Engineer: The target is a four helix bundle protein from Gemmatimonadota: MPNNPKNLMVLARARAFAVELHRAVDRRERLLGRASPGLRNQMLRASMSIPLNIAEGAGKDTRAEFAQFVGHAIGSANEVEQQMLLAQALTLFDGEIDPLLDECREIRMMLYGLRKRLQSID

The starting antibody Fv, numbered sequentially along each chain, is: VH: QVQLVQSGAEVKKPGSSVKVSCKASGGIFINYGYHWVRQAPGQGLEWMGEIILFFALLDYNQRFKGRVTITADESTSTAYMELSSLRSEDTAVYYCARTSVYPFEQGFDIWGQGTLVTVSS VL: DIVMTQTPLSLSVTPGQPASISCRSSQSLVDSDGDLRLHWYLQKPGQSPQLLIYEASNRASGVPDRFSGSGSGTDFTLKISRVEAEDVGVYYCMQIKKLPYTFGQGTKLEIK

Modelled complex:
């Protein structure tokens, strides 16, 4: 079984999540971009970091190195979750963000499972 | 209803190969890890390896020294285990088993019915 | 490899009496997240194994509450508060902390 990043379900899910969050932010540009441009930029950056860290880790030579980058992706998922909750608390999003919160939490659980499995091998 | 149905019993000669199938029904095939465990007559359980399509991971018990090949066909929801260079001590019942893979593996909650492989000259 | 040692290897119990099975690992089964990577299975005569306890202490779905698991580190125990005829079979512990995953030798439970 070749190790191919394109076959990772969690990478595909994280990429789709980042795209959907960008679209949601674009739909709220008047509120989020004007009222909290720093939060907007942080959310987009953290969401992109999730799939990018997974992809970089998948290209590493060892499973220990891969697990380390999966840890970075988990950290980015934690960050973007808090940023989404802040945006929601500031009423910069309506119920639209709830499915994104659910997906972010699901991605984090997947990354946790992946890292746990990678660490048991070493 | 979740179920793992394995292929039937086989009688093999030393030096040949056997390929056992494990068809999953119920649930989404790719969302689980599939493990192979064998049990020689009157003996305990021995883990052979696993395939986790969800994480693109495939691992083997090194005691089998490359004699085991585990594959899966997503289109038919079927996992396979092939054991080559058969010896008489490979006579055993071979089980497939399924587990959840996130947030972590929580034990093998579904097992196939087992496939008896008899290796005799 | 992590060696799993079960005691006793055979156990004969009068119905209604308690039973206790020990499982010891050659290495700690606590992972970096603090989870206990130890499961218990029962194989009834002529059947496939079935999951009883996962993560040392959690009963699997459909498992009666007379079964309980405890322990940490390298020492784990499966207890049956009142043995019934349907509990006959071989009990296995299994570690899933490090590859290759390994089972104990099994404990055969019989009714007196």
């Amino acid at each position: 079984m070749p190790n191919n990043p394109k076959n990772l379900m969690v990478l595909a899910r994280a990429r789709a999540f980042a795209v959907e969050l960008h679209r949601a932010v674009d739909r709220r540009e008047r509120l989020l971009g004007r009222a909290s441009p720093g939060l907007r930029n942080q959310m987009l950056r953290a969401s992109m970091s999730i799939p990018l860290n997974i992809a970089e880790g998948a290209g590493k030579d060892t499973r220990a190195e891969f697990a380390q980058f999966v840890g970075h992706a988990i950290g980015s998922a934690n960050e973007v979750e808090q940023q989404m909750l802040l945006a929601q608390a500031l009423t910069l999003f309506d119920g639209e963000i709830d499915p994104l919160l659910d997906e972010c939490r699901e991605i984090r659980m997947m990354l946790y499972g992946l890292r746990k499995r990678l660490q048991s091998i070493d | 209803q979740v179920q793992l149905v394995q292929s039937g019993a086989e009688v093999k000669k030393p030096g040949s190969s056997v390929k056992v199938s494990c068809k999953a029904s119920g649930g989404i095939f790719i969302n689980y890890g599939y493990h192979w465990v064998r049990q020689a007559p009157g003996q305990g359980l021995e883990w052979m390896g696993e395939i986790i399509l969800f994480f693109a991971l495939l691992d083997y018990n090194q005691r089998f020294k490359g004699r085991v090949t585990i594959t899966a066909d997503e289109s038919t929801s079927t996992a396979y285990m092939e054991l080559s260079s058969l010896r008489s001590e490979d006579t055993a019942v071979y089980y497939c088993a399924r587990t959840s893979v996130y947030p972590f593996e929580q034990g093998f909650d579904i097992w196939g019915q087992g496939t008896l492989v008899t290796v005799s000259s | 490899d992590i060696v799993m040692t079960q005691t006793p290897l055979s156990l004969s119990v009068t119905p209604g009496q308690p039973a206790s099975i020990s499982c010891r690992s050659s290495q700690s089964l606590v992972d970096s997240d603090g989870d206990l990577r130890l499961h218990w299975y029962l194989q009834k005569p002529g059947q496939s194994p079935q999951l009883l306890i996962y993560e040392a202490s959690n009963r699997a779905s459909g498992v009666p509450d007379r079964f309980s698991g405890s322990g940490s580190g390298t020492d784990f125990t499966l207890k049956i508060s009142r043995v019934e005829a349907e509990d006959v079979g071989v009990y296995y512990c299994m570690q899933i902390k490090k590859l290759p995953y390994t089972f104990g030798q099994g404990t055969k439970l019989e009714i007196k």

Analyst: All structures and changes in binding here are predictions, not measurements.

Engineer: With H: and L: marking the antibody's heavy and light chains, and target residues unprefixed, what does H:E50->R do?

Analyst: H:E50, in CDR-H2, lies against R117 and forms a salt bridge with it. Predicted affinity decreases. The arginine puts a positive charge beside R117, probably turning attraction into repulsion, and H:Y102 loses its contacts with E106 and M109.

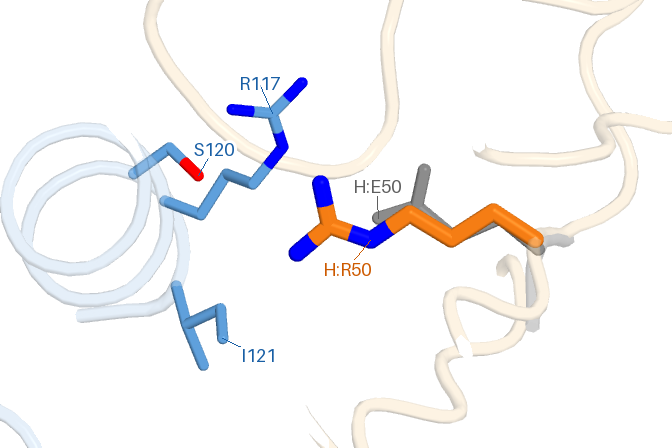
H:E50->R is shown near R117, S120 and I121, with the old side chain gray, the new one orange and target residues blue. The close-ups each come from a single predicted structure, whose polar contacts are dashed; the text counts only contacts that most of the models share.

Engineer: What about H:F54->Q with L:K97->S?

Analyst: H:F54 rests on M9 and M110, while L:K97, in CDR-L3, grazes S120. Predicted affinity is about unchanged. The glutamine keeps the M110 contact and makes a backbone hydrogen bond with M9, and the serine still grazes S120. The ring at H:54 may be dispensable.

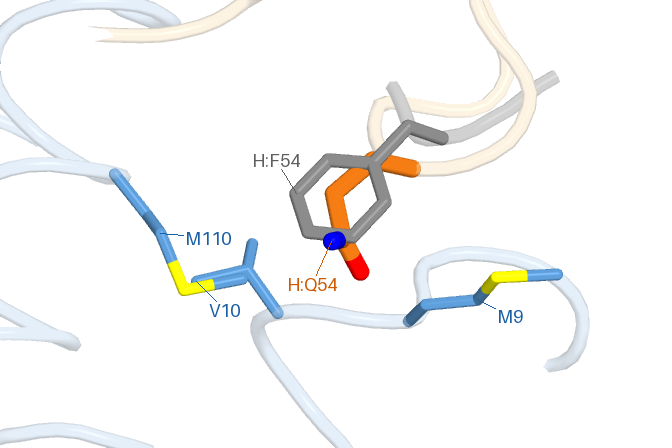
H:F54->Q is shown with M9, V10 and M110.

Engineer: And H:L57->K with L:D33->S?

Analyst: H:L57 lies against R117. L:D33, in CDR-L1, hydrogen-bonds to Y112 and forms salt bridges with R115 and K116. This is a far poorer predicted binder, with no reliable pose. Lost salt bridges or a lysine near R117 could be responsible.

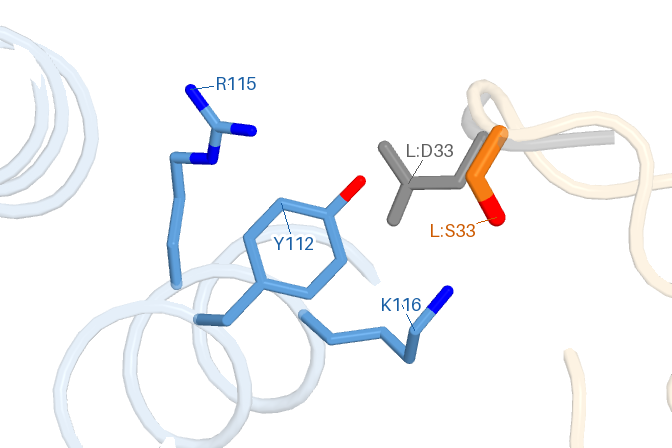
L:D33->S is overlaid on the earlier pose beside Y112, R115 and K116.

Engineer: How does H:P103->M fare?

Analyst: This CDR-H3 proline has a backbone hydrogen bond with G113. The predicted effect is roughly neutral. Methionine finds no steady contact, but H:F54 gains V10 and H:F55 gains M110, perhaps compensating.

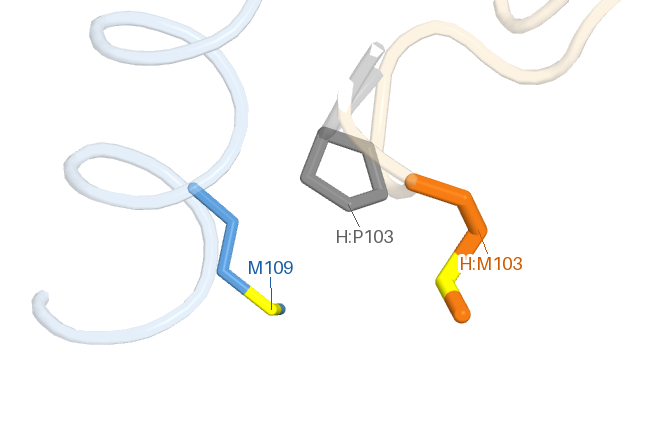
H:P103->M appears beside M109.

Engineer: What happens with H:D59->N?

Analyst: H:D59, in CDR-H2, forms salt bridges with R63 and R117. The candidate is expected to be a weaker binder. Asparagine, similar in size but neutral, only brushes R63 and I121, suggesting that the charge matters.

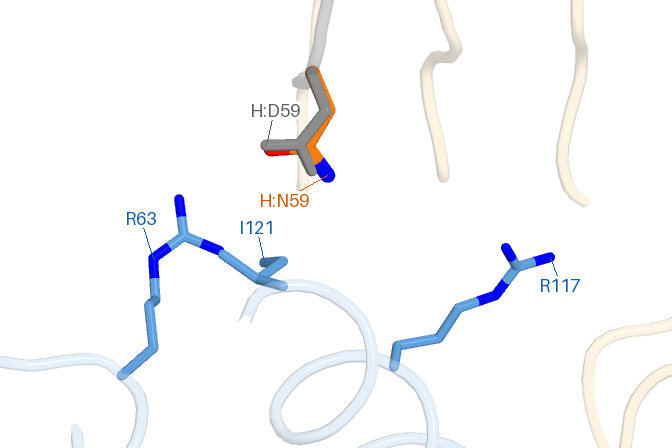
H:D59->N is shown with R63, R117 and I121.

Engineer: And H:V101->Q?

Analyst: This CDR-H3 valine only skims G113. Predicted affinity decreases. Glutamine has no steady partner, and neighboring H:Y102 loses E106 and M109, so the loop may sit less well despite new contacts elsewhere.

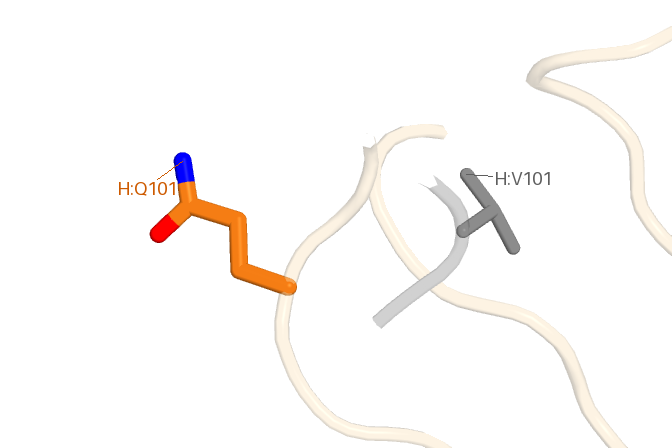
H:V101->Q is shown with the old binder overlaid on the new pose.

Engineer: What does H:L58->F with L:D33->Y do?

Analyst: H:L58 hardly reaches R63, whereas L:D33 engages Y112, R115 and K116. The predicted effect is strongly negative, and no dependable pose emerges. Both candidates lacking L:D33 fare badly, which points to that acid, though neither isolates it.

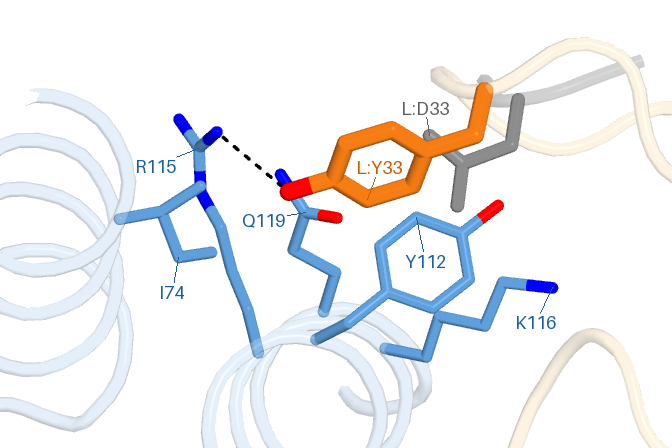
L:D33->Y appears with Y112, R115, K116 and Q119.

Engineer: How about H:F55->L?

Analyst: This CDR-H2 ring covers G113 and L114. Predicted affinity decreases sharply, and the complex has no trustworthy pose. Glycine has no side chain, so G113 probably leaves a flat patch on the helix that a ring covers better than branched leucine.

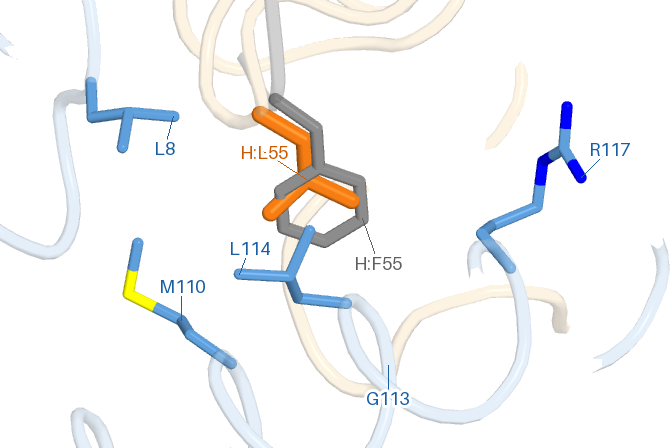
H:F55->L is shown with M110, G113, L114 and R117.

Engineer: And H:F54->W with L:S32->Y?

Analyst: H:F54 touches M9 and M110, and L:S32 hydrogen-bonds to Q119. This is expected to be a much weaker binder, with no settled pose. Both side chains grow, so crowding at either site is plausible.

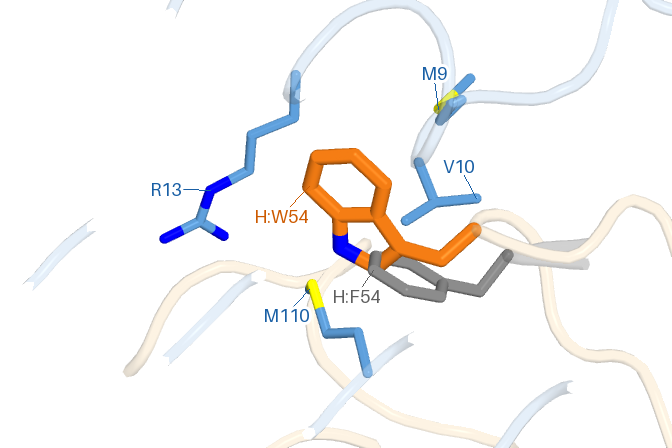
H:F54->W appears among M9, V10, R13 and M110.

Engineer: What comes of H:P103->F?

Analyst: The proline's contact is its backbone bond with G113. Predicted affinity stays about level, so the start remains the best design so far. The ring lies against M109 while H:Y102 loses its hydrogen bond to E106, possibly an even trade.

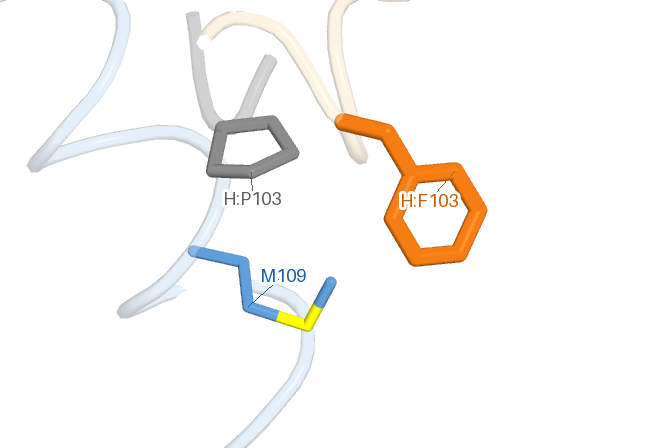
H:P103->F is shown beside M109.

Engineer: What about H:N31->Y with L:L99->F?

Analyst: H:N31, in CDR-H1, has no steady contact. L:L99, in CDR-L3, touches I121 and shares a backbone hydrogen bond with S120. Predicted affinity increases, and both changes carry forward. H:Y31 hydrogen-bonds to R13. L:F99 keeps the old contacts and also presses against S120, which L:K97 and L:K98 now engage too. Longer reach at either site may explain the gain.

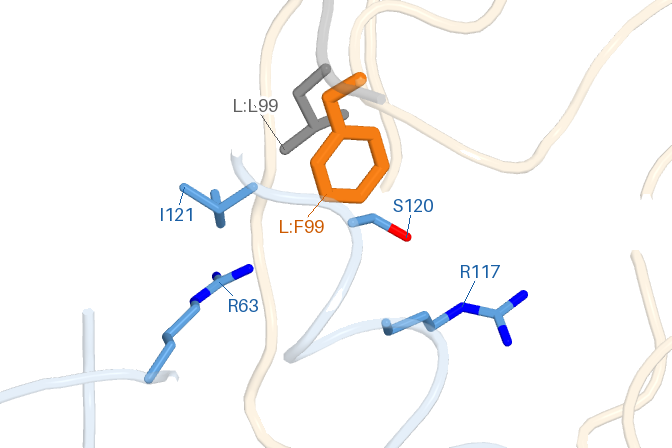
L:L99->F is shown with R63, R117, S120 and I121.

Engineer: On that design, what do H:F54->L and H:F55->W do?

Analyst: H:F54 now contacts M9, V10 and M110, and H:F55 covers M110, G113 and L114. This is a poorer predicted binder. Leucine loses V10. Tryptophan reaches L8 and R117, but H:L57 and H:E105 lose their hold on R117, so the larger ring may disturb its neighbors. Either change could be at fault.

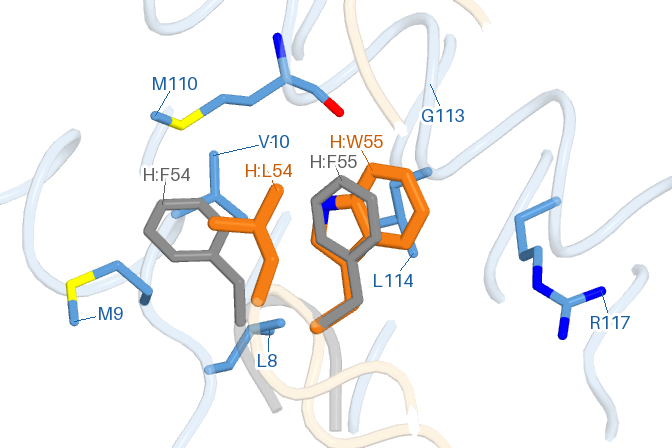
H:F54->L and H:F55->W appear with M9, V10, M110, L114 and R117.

Engineer: And H:F55->Y with H:D59->Y?

Analyst: H:F55 covers that same patch, and H:D59 pairs with R63. The predicted effect is negative. H:Y55 keeps the packing and adds hydrogen bonds to the backbone of M110 and L114, but H:Y59 merely brushes R63. The lost salt bridge is a likely cause, as with H:D59->N, though it is not isolated here.

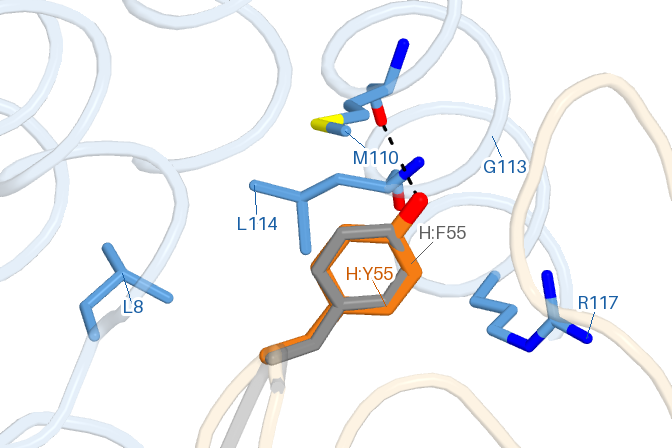
H:F55->Y is shown with M110, G113, L114 and R117.

Engineer: How does H:F104->S fare?

Analyst: In the best design so far, this CDR-H3 ring only grazes M109. The candidate is a better predicted binder, and the change is kept. Serine has no steady contact, but H:Y31 gains M110, H:S100 gains R117 and H:Y102 regains M109, while some light-chain contacts go. Removing an underused ring may let the loop settle.

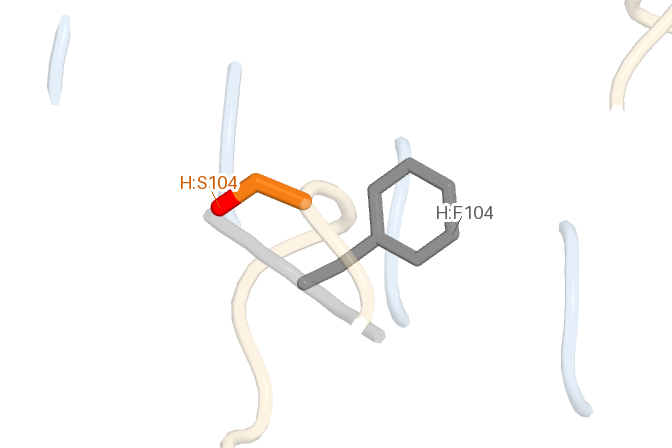
H:F104->S is shown with the old binder overlaid on the new pose.

Engineer: What about H:I52->V with H:P103->S?

Analyst: H:I52, in CDR-H2, lies against R117, and H:P103 now touches M109, Y112, G113 and K116. The predicted effect is positive, so both carry forward. Valine keeps R117, and H:S103 has no steady contact, but H:S104 takes up Y112 and K116. The contacts don't clearly explain the gain or show which change supplies it.

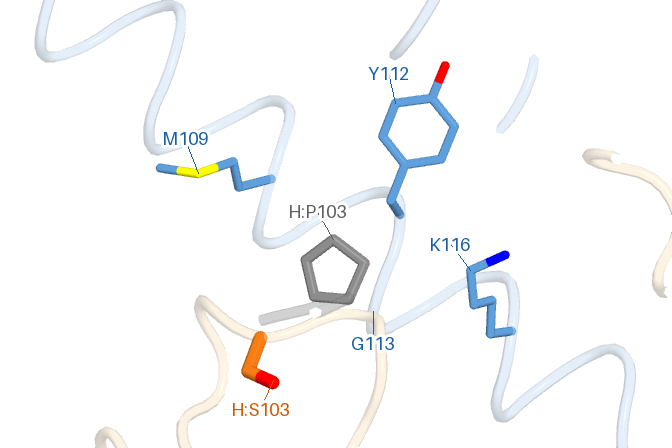
H:P103->S appears with M109, Y112, G113 and K116.

Engineer: And H:F55->S with H:Y102->F?

Analyst: H:F55 now spans V10, M110, G113, L114 and R117. H:Y102 hydrogen-bonds to R13 and rests on E106 and M110. Predicted affinity decreases greatly. Serine scarcely reaches the target, while H:F102 keeps the packing but loses the hydrogen bond. Given H:F55->L, the missing H:55 ring is the likelier cause.

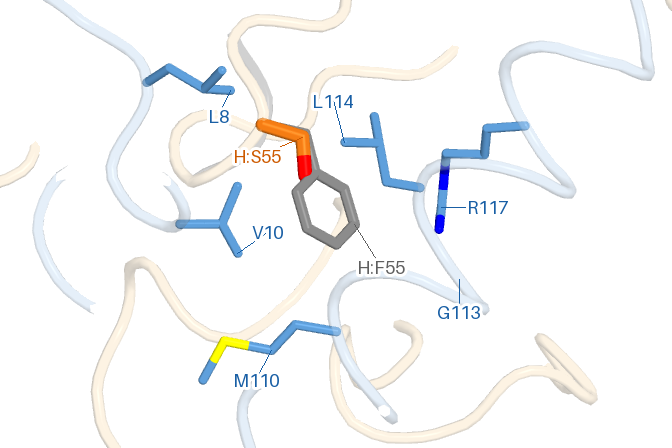
H:F55->S is shown with V10, M110, G113, L114 and R117.

Engineer: What does H:Y102->K do?

Analyst: That CDR-H3 tyrosine contacts R13, E106 and M110. The candidate is expected to be a stronger binder, and the change stays. Lysine gives up R13 but forms a salt bridge with E106 and lies along M109 and M110. Its charged tip probably suits the acid, and its hydrocarbon stem the methionines.

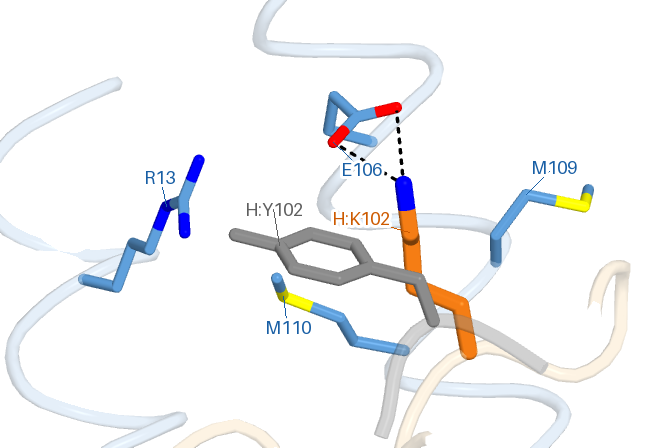
H:Y102->K appears with R13, E106, M109 and M110.

Engineer: Which design is best overall?

Analyst: The one combining H:N31->Y, H:I52->V, H:Y102->K, H:P103->S, H:F104->S and L:L99->F. It is a far better predicted binder than the start, with a confidently modelled interface. Its sequence is: VH: QVQLVQSGAEVKKPGSSVKVSCKASGGIFIYYGYHWVRQAPGQGLEWMGEIVLFFALLDYNQRFKGRVTITADESTSTAYMELSSLRSEDTAVYYCARTSVKSSEQGFDIWGQGTLVTVSS VL: DIVMTQTPLSLSVTPGQPASISCRSSQSLVDSDGDLRLHWYLQKPGQSPQLLIYEASNRASGVPDRFSGSGSGTDFTLKISRVEAEDVGVYYCMQIKKFPYTFGQGTKLEIK

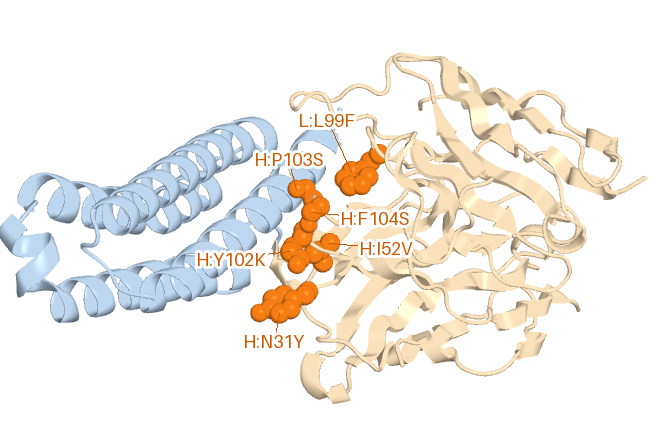
The whole complex shows the target in pale blue and the binder in pale orange, with changed side chains as orange spheres.

Engineer: What does this target want from a binder?

Analyst: The predictions favor complementary charges around a hydrophobic patch. That means acids at H:50 for R117, at H:59 for R63, and at L:31, L:33 and L:35 for K116, with L:33 also reaching R115. A lysine at H:102 pairs with E106. Phenylalanine at H:55 covers M110, G113 and L114, while H:54, over M9 and V10, appears to tolerate glutamine.

They also favor a small side chain at H:104. Aromatics at H:31 and L:99, facing R13 and S120, are supported only as a pair, as are valine at H:52 and serine at H:103. The predictions argue against a positive charge beside R117, removing the acid at H:59 or probably L:33, a nonaromatic residue at H:55, glutamine at H:101, and enlarging H:54 and L:32 together.